User: How does a small helical binder hold on to a site where aromatic and aliphatic side chains lie among charged ones? It has to cover the greasy patches without stranding charges away from water. The target is phosphoglycerate mutase from Bacillota, and the minibinder has 68 residues.

Target sequence: MATFYLVRHGQTDYSERNKKIYQGFGVNLSPLSTDGVKEIINTSKDKRLCEACVILSSPYTRAVQTAAILSKELQIDIIIETDLHEWMANKNYVYEDDAKAENNYREFVKFKGTYPADCNMDWEDVLSMRNRILPVLEKYKQYPKIIVACHGMLIQSLCNGYHPKNGEIVEFEL

Starting binder: MKRVSADDEESLDEWFDQEMERLDRAEEIFENPDDADVDEVRELAEELMEDASDIMYLLGLKLLKLIE

The two are predicted to dock like this:
């Protein structure tokens, strides 16, 4: 039996987004804001995180920076798990510009994360997210306590649609 | 089998409905920007940027650009 402490990354500073064009990287290279750093330092003081066996992290900068703060404060090692990335506007990893990504998100919300009958859409549905996330978590279920630096829609896919605030801890058990 | 937090089917439907309302309000503003109240646009943008996914944050930034 394993308890995963899912931590949504701290507030992100998107002020540099689109000022330097990084194909495939620039969207997810944004760091935590100053307030985001303070949020995660505060989150690290939550006693539920004490004595965790490992910190798993999404590969995105905002999550890795969150994991790094937790690792420093708690003295727990980090493992990067690339499948712990956030919701994809295109589940085949095709870059979508902002307008298309907004339209795909609108469809995700309209259909409550589930494709209409007999449809296969480009955006990542809840089932697809769970299918990439759960196998990662299963690799660590032999540990009693695991911290996961991750994302709001990732947590939502595991936790019956609950969307956490930045820096919030959500408990999930396997 | 252990419970995940915030497990309420009615709360889940409310979240999606509220998110759709935010998207619809933003779309209405973009369709008729000259009719939009500046204070209302700013309030929506701030709401989207503090409480939302990355997509909603970007939508909030677009709203702020309308009133600058």
């Amino acid at each position: 039996m394993a308890t995963f402490y899912l931590v949504r990354h701290g507030q992100t500073d998107y002020s540099e987004r689109n000022k330097k064009i990084y194909q495939g990287f620039g969207v997810n290279l944004s760091p935590l804001s100053t307030d985001g750093v303070k949020e995660i330092i505060n989150t690290s003081k939550d006693k539920r995180l004490c004595e965790a066996c490992v910190i798993l992290s999404s590969p995105y900068t905002r999550a890795v920076q969150t994991a790094a703060i937790l690792s420093k404060e708690l003295q727990i090692d980090i493992i990067i798990e690339t499948d712990l990335h956030e919701w994809m506007a295109n589940k085949n990893y095709v870059y979508e510009d902002d307008a298309k990504a907004e339209n795909n998100y609108r469809e995700f919300v309209k259909f409550k994360g589930t494709y209409p009958a007999d449809c296969n859409m480009d955006w990542e549905d809840v089932l697809s997210m769970r299918n990439r996330i759960l196998p990662v978590l299963e690799k660590y279920k032999q540990y009693p306590k695991i911290i996961v630096a991750c994302h709001g829609m990732l947590i939502q896919s595991l936790c019956n649609g609950y969307h956490p605030k930045n820096g919030e801890i959500v408990e999930f058990e396997l | 089998m252990k419970r995940v937090s915030a497990d309420d089917e009615e709360s889940l439907d409310e979240w999606f409905d509220q998110e759709m309302e935010r998207l619809d309000r933003a779309e209405e503003i973009f369709e008729n920007p000259d009719d939009a109240d500046v204070d209302e646009v700013r309030e929506l943008a701030e709401e989207l940027m503090e409480d939302a996914s990355d997509i909603m944050y970007l939508l909030g930034l677009k709203l702020l650009k309308l009133i600058e």

Reply: The starting design lays helix 1 across target Y105 and V109, with acidic side chains reaching target R106 and K112. Helix 3 meets target Y14, W87 and E102. Every structure and outcome here is a computed view of the interface, with no measurement behind it. Each design is compared with the template, meaning the best design so far.

User: What is the effect of D7S on binding?

Reply: Neutral, by prediction. Neither aspartate nor serine keeps a steady target contact from this loop position. Neighbouring binder A6 loses touch with target Y162 at no evident cost, and the template stays.

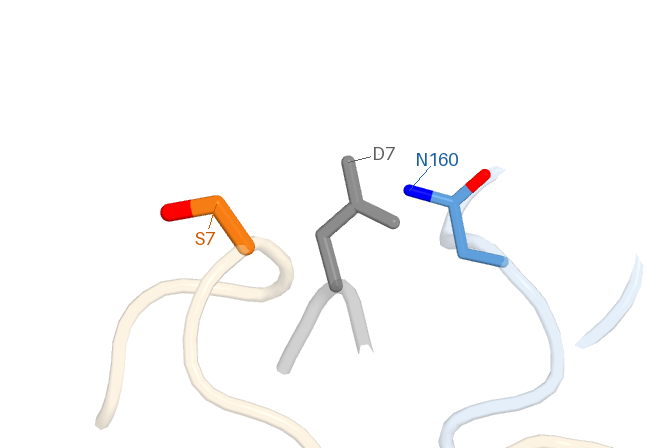
D7S near target N160, with the old side chain gray, the new one orange and target residues blue. These views use one predicted model apiece and draw its polar contacts as dashes; a bond that most other predictions lack is treated as absent in the text.

User: Does binding get worse or better with S5E?

Reply: Neither is expected. The loop serine only grazes target V170 and E171, and glutamate finds no lasting partner, so its charge probably stays in water.

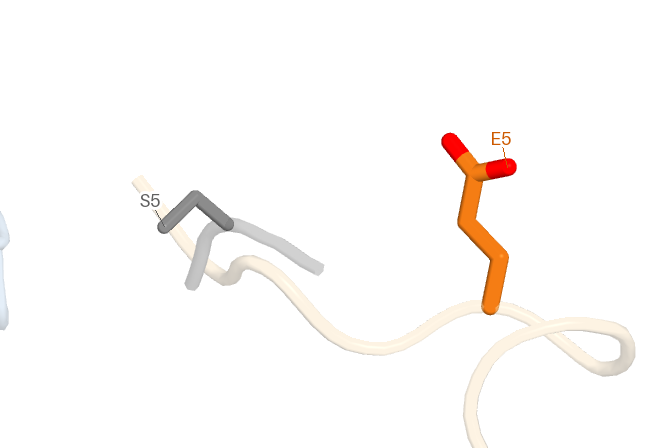
S5E, with the old binder laid onto the new pose and no target residue close enough to draw.

User: Is F16D worth pursuing?

Reply: Not for binding, which is predicted to be about unchanged. In helix 1, binder F16 rests against target F108, V109 and K112, and aspartate gives that up. The pose shifts: binder A6, L12 and W15 lose contacts, while binder M1 reaches target R48 and binder K2 meets target Y162 and V170. Those gains may offset the losses.

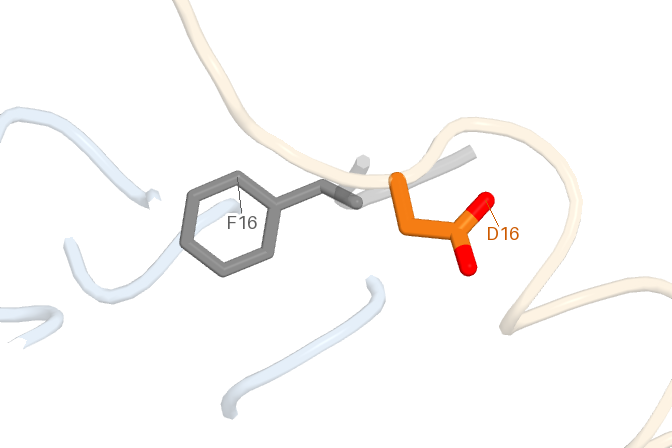
F16D, with the old binder laid onto the new pose and no target residue within drawing range.

User: Would D51P be preferred over the template?

Reply: No, the template is predicted to bind better. The loop aspartate has no steady partner, whereas the proline design has backbone hydrogen bonds from this position to target R8 and H163. That gain doesn't explain the decline; proline's ring may constrain the loop unfavorably.

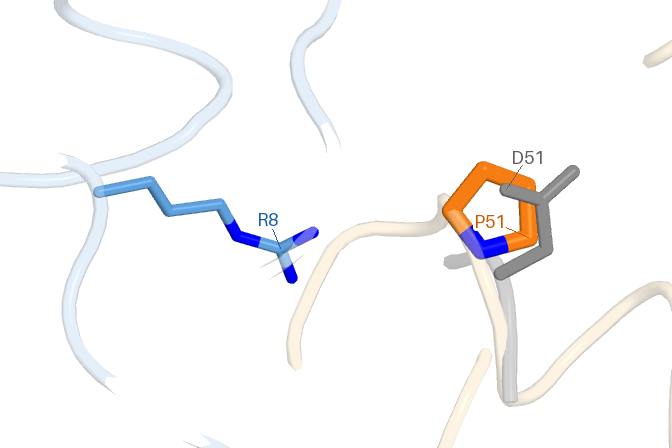
D51P beside target R8.

User: Were the binder to carry K2H/A6W/D7T/W15L, how would it fare?

Reply: Far worse than the template, by prediction. Beforehand, binder K2 touches target E173, binder A6 meets target Y162, and W15 in helix 1 lies against target Q156 and H163. The new design cannot be placed reliably, so no single mutation can be blamed.

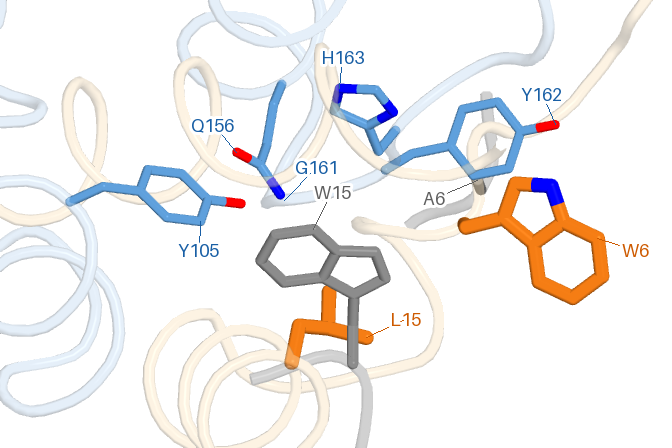
A6W/W15L laid onto the earlier pose, with target Y105, Q156, G161, Y162 and H163.

User: Where does L12M/D13H/E19R/E27I land relative to the template?

Reply: Far below it in predicted binding. Within helix 1, M12 keeps leucine's contacts, but H13 and I27 trade salt bridges to target K112 and R106 for simple packing, and R19 loses glutamate's hydrogen bond to target Y105. Stripping acids and adding a base opposite a positive surface plausibly hurts, though the mutations aren't separated.

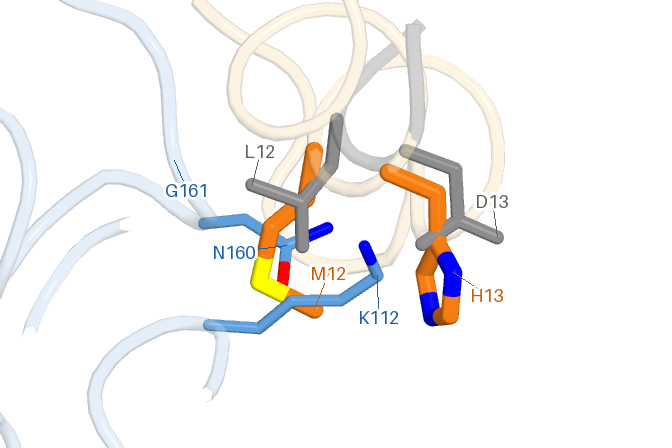
L12M/D13H with target K112, N160 and G161.

User: What does F16Y do to binding, in brief?

Reply: The computed effect is neutral. Tyrosine retains contact with target V109 and K112, leaves target F108 and hydrogen-bonds to target Q156. With a few contacts exchanged elsewhere, it looks like an even trade.

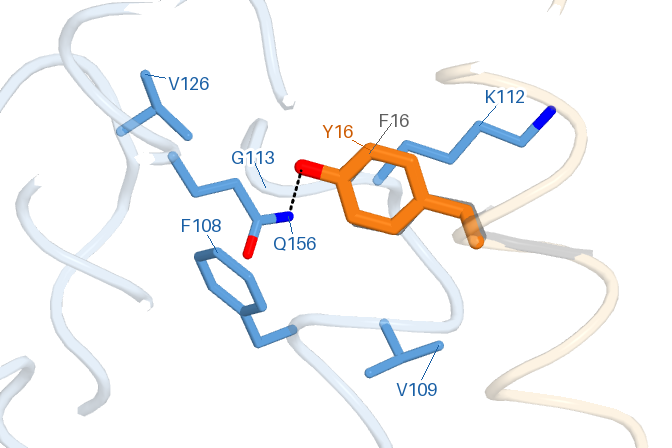
F16Y among target F108, V109, K112 and Q156.

User: Is binding worse or better with M1S?

Reply: Better, by prediction, and this design becomes the template. Neither residue holds the target steadily from the binder's N-terminus. Elsewhere, binder D8 gains contact with target N160 and binder A52 with target G152, while binder A6 leaves target Y162. The benefit seems indirect, and the contacts don't reveal its cause.

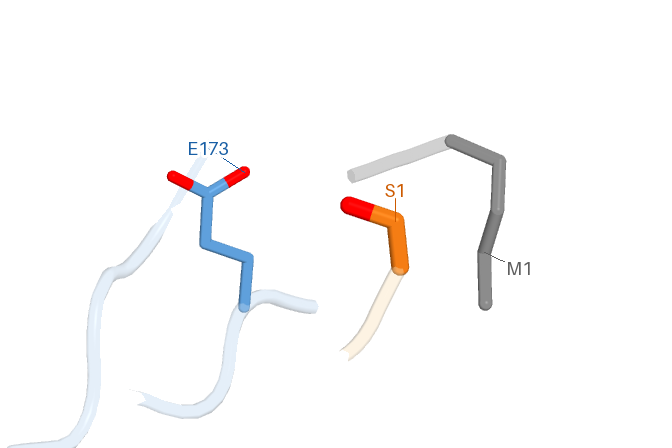
M1S near target E173.

User: Is R3S/E9Q/E27D/L59I worth taking further?

Reply: No, it is predicted to bind worse. Binder positions 3 and 9 remain marginal, binder D27 keeps the salt bridge to target R106, and binder I59 sits more firmly against target E102. However, binder D13 loses its bridge to target K112, and binder M20 and L23 lose contact with target R106 and Y105, respectively. Helix 1 may be less well seated.

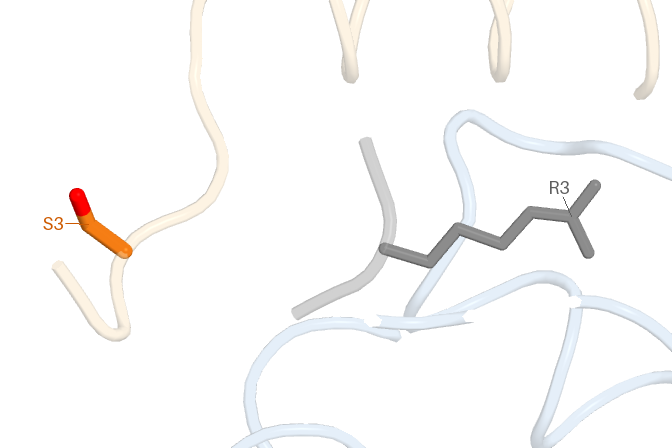
R3S, with the old binder laid onto the new pose and no target residue near enough to show.

User: Would D13Y/L23D/A52Y/L58E be preferred for engaging the target?

Reply: No, its predicted binding is far worse, and no dependable pose emerges. In the template, binder D13 pairs with target K112, binder L23 covers target Y105, R106 and V109, and binder L58 meets target Y14 and R17. Binder A52 tucks against target G152, Q156 and H163. Charging the leucine positions, crowding the alanine site or removing the salt bridge could each contribute.

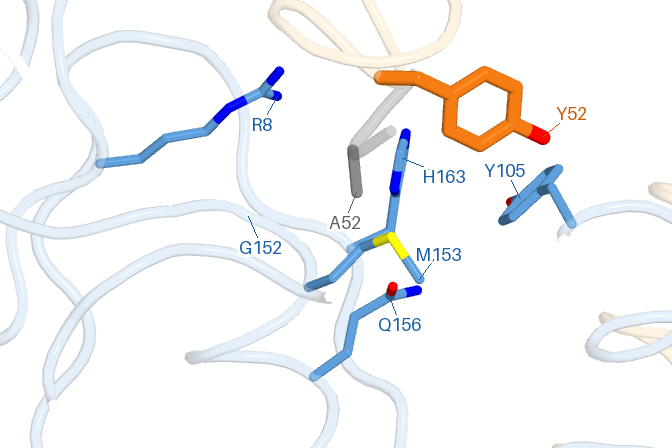
A52Y laid onto the earlier pose, with target R8, Y105, G152, M153, Q156 and H163.

User: How would a binder carrying L58Q fare?

Reply: On par with the template, as modelled. In helix 3, glutamine keeps leucine's contact with target R17 but lets go of target Y14. Binder D54 gains a backbone hydrogen bond to that tyrosine and a salt bridge to that arginine, perhaps balancing losses here and elsewhere.

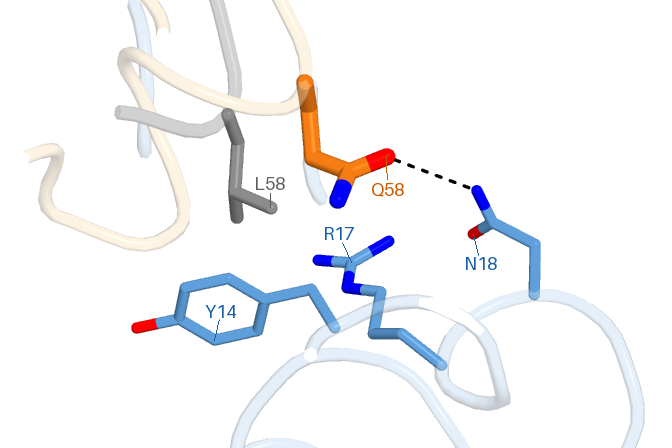
L58Q with target Y14, R17 and N18.

User: Where does S1D/K2M/L23P/L59V land?

Reply: Far below the template in the predictions. Binder P23 still meets target R106 but lacks leucine's contacts with target Y105 and V109. Binder F16 also leaves target F108, and binder D17 loses its bridge to target K112. Gains such as binder M2 on target Y162 and binder V59 on target E102 don't compensate. Proline may distort helix 1, but its effect isn't isolated.

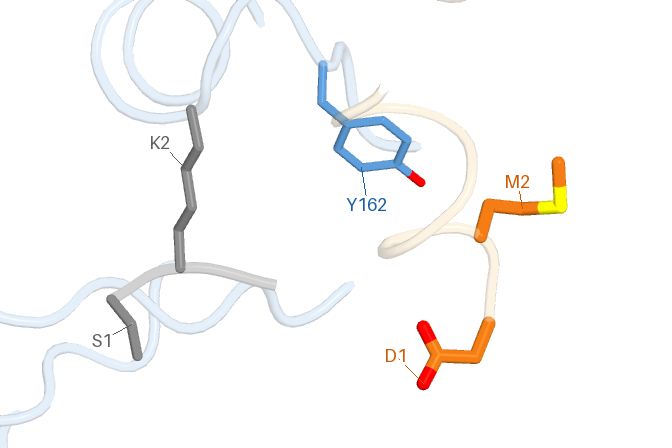
S1D/K2M near target Y162, with the old binder laid onto the new pose.

User: What is the effect of S5G/D7S/W15Y/D51S?

Reply: Positive, by prediction, making this the new template. Binder G5 and S7 now brush target Y162. Binder Y15 keeps tryptophan's contact with target H163 but not Q156, while binder S51 keeps the template's backbone hydrogen bond to target R8 and leaves H163. Binder L61 gains contact with target Y14. These modest changes don't clearly explain the gain, so credit belongs to the set.

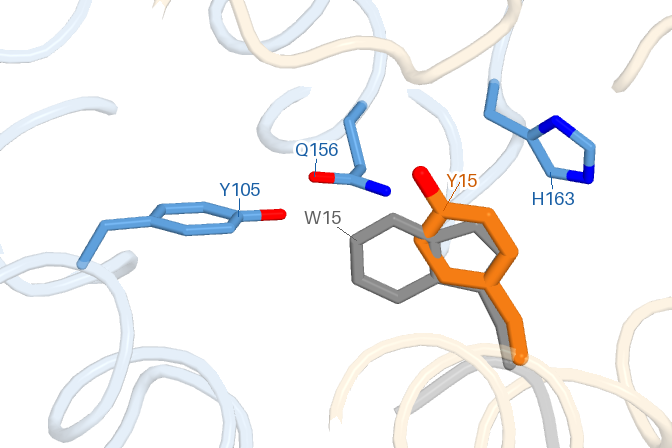
W15Y with target Y105, Q156 and H163.

User: Does A6F/S7V/L12T/L58Y make binding worse or better?

Reply: Neither, as computed. Binder F6 finds no steady partner. Binder V7 and T12 form hydrogen bonds involving backbone with target N160, while the contact of binder L12 with target G161 disappears. Binder Y58 covers target Y14 and R17 as leucine does.

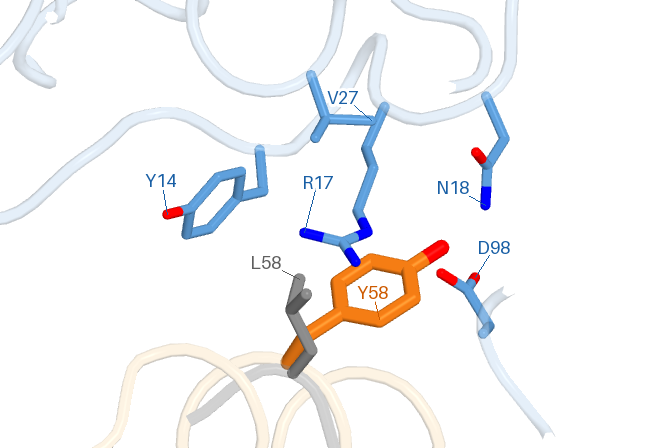
L58Y among target Y14, R17, N18, V27 and D98.

User: Is A6S worth pursuing?

Reply: Not for binding, which is expected to stay about level. Alanine and serine both only skim target Y162, so the hydroxyl appears to add little to this loop.

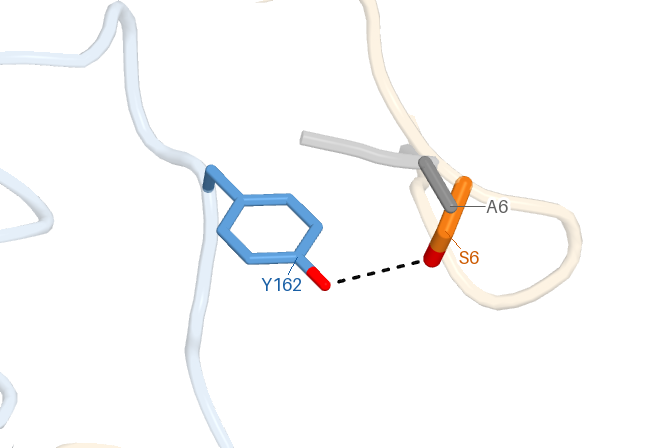
A6S beside target Y162.

User: Would D13M/E50H/I55K/L61V be preferred over the template?

Reply: No, the template is predicted to bind far better. Binder D13 and E50 give up salt bridges to target K112 and K165, respectively, and binder V61 no longer reaches target Y14. In helix 3, I55 nestles among target W87, A101, E102 and Y105; lysine keeps the aromatic contacts but brings positive charge near target R62. Lost attraction and added repulsion plausibly combine.

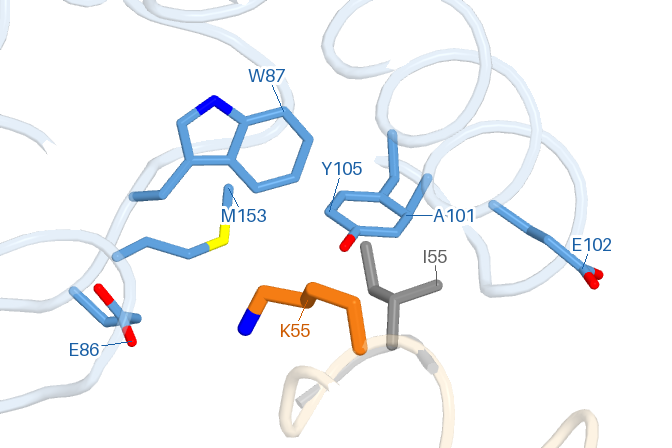
I55K with target E86, W87, A101, E102, Y105 and M153.

User: Were the binder to carry L59I alone, how would it do?

Reply: On par with the template, by prediction. Isoleucine in helix 3 settles against target E102, which leucine only grazes, without evident benefit. This suggests L59I alone doesn't account for the decline with R3S/E9Q/E27D/L59I, although the template differs.

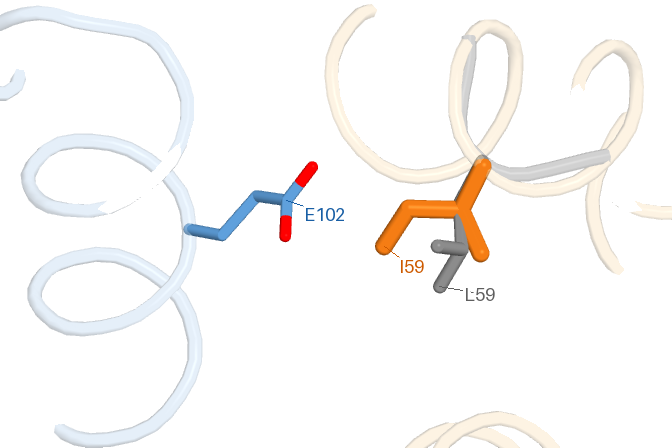
L59I beside target E102.

User: Which design is best overall?

Reply: The one carrying M1S/S5G/D7S/W15Y/D51S. Its predicted binding is far better than the starting design's, and its interface is modelled with confidence.

Final binder: SKRVGASDEESLDEYFDQEMERLDRAEEIFENPDDADVDEVRELAEELMESASDIMYLLGLKLLKLIE

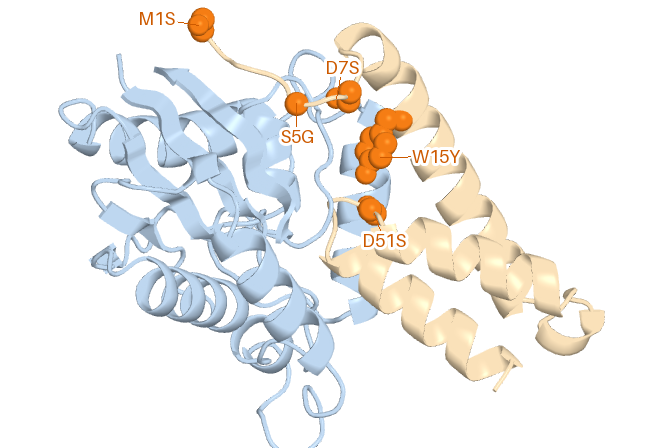
The final complex, with the target pale blue, the binder pale orange and side chains that differ from the start as orange spheres.

User: What does this target want from a binder?

Reply: The predictions favor a hydrophobic helix face bordered by acids. Binder M20 and L23 cover the patch around target V109, binder D13 and D17 pair with target K112, binder D24 and E27 pair with target R106, and binder E19 hydrogen-bonds to target Y105. Binder F16 joins that patch, though tyrosine is tolerated, as is aspartate with a shifted pose.

Further along, the favored design has an acid at binder E50 for target K165, small residues at binder S51 and A52 near target R8 and G152, and hydrophobic binder I55 against target W87 and Y105. Binder D54 and K62 complement target R62 and E102. Binder L58 and L61 cover target Y14, with position 58 also accepting glutamine or tyrosine. Small residues appear to suit the binder's N-terminal loop.

The predictions disfavor proline at binder position 51. With less certainty, because these mutations come in groups, they also argue against removing the acids of helix 1, putting proline or aspartate at binder L23, adding bulk at A52, or placing a positive charge at I55.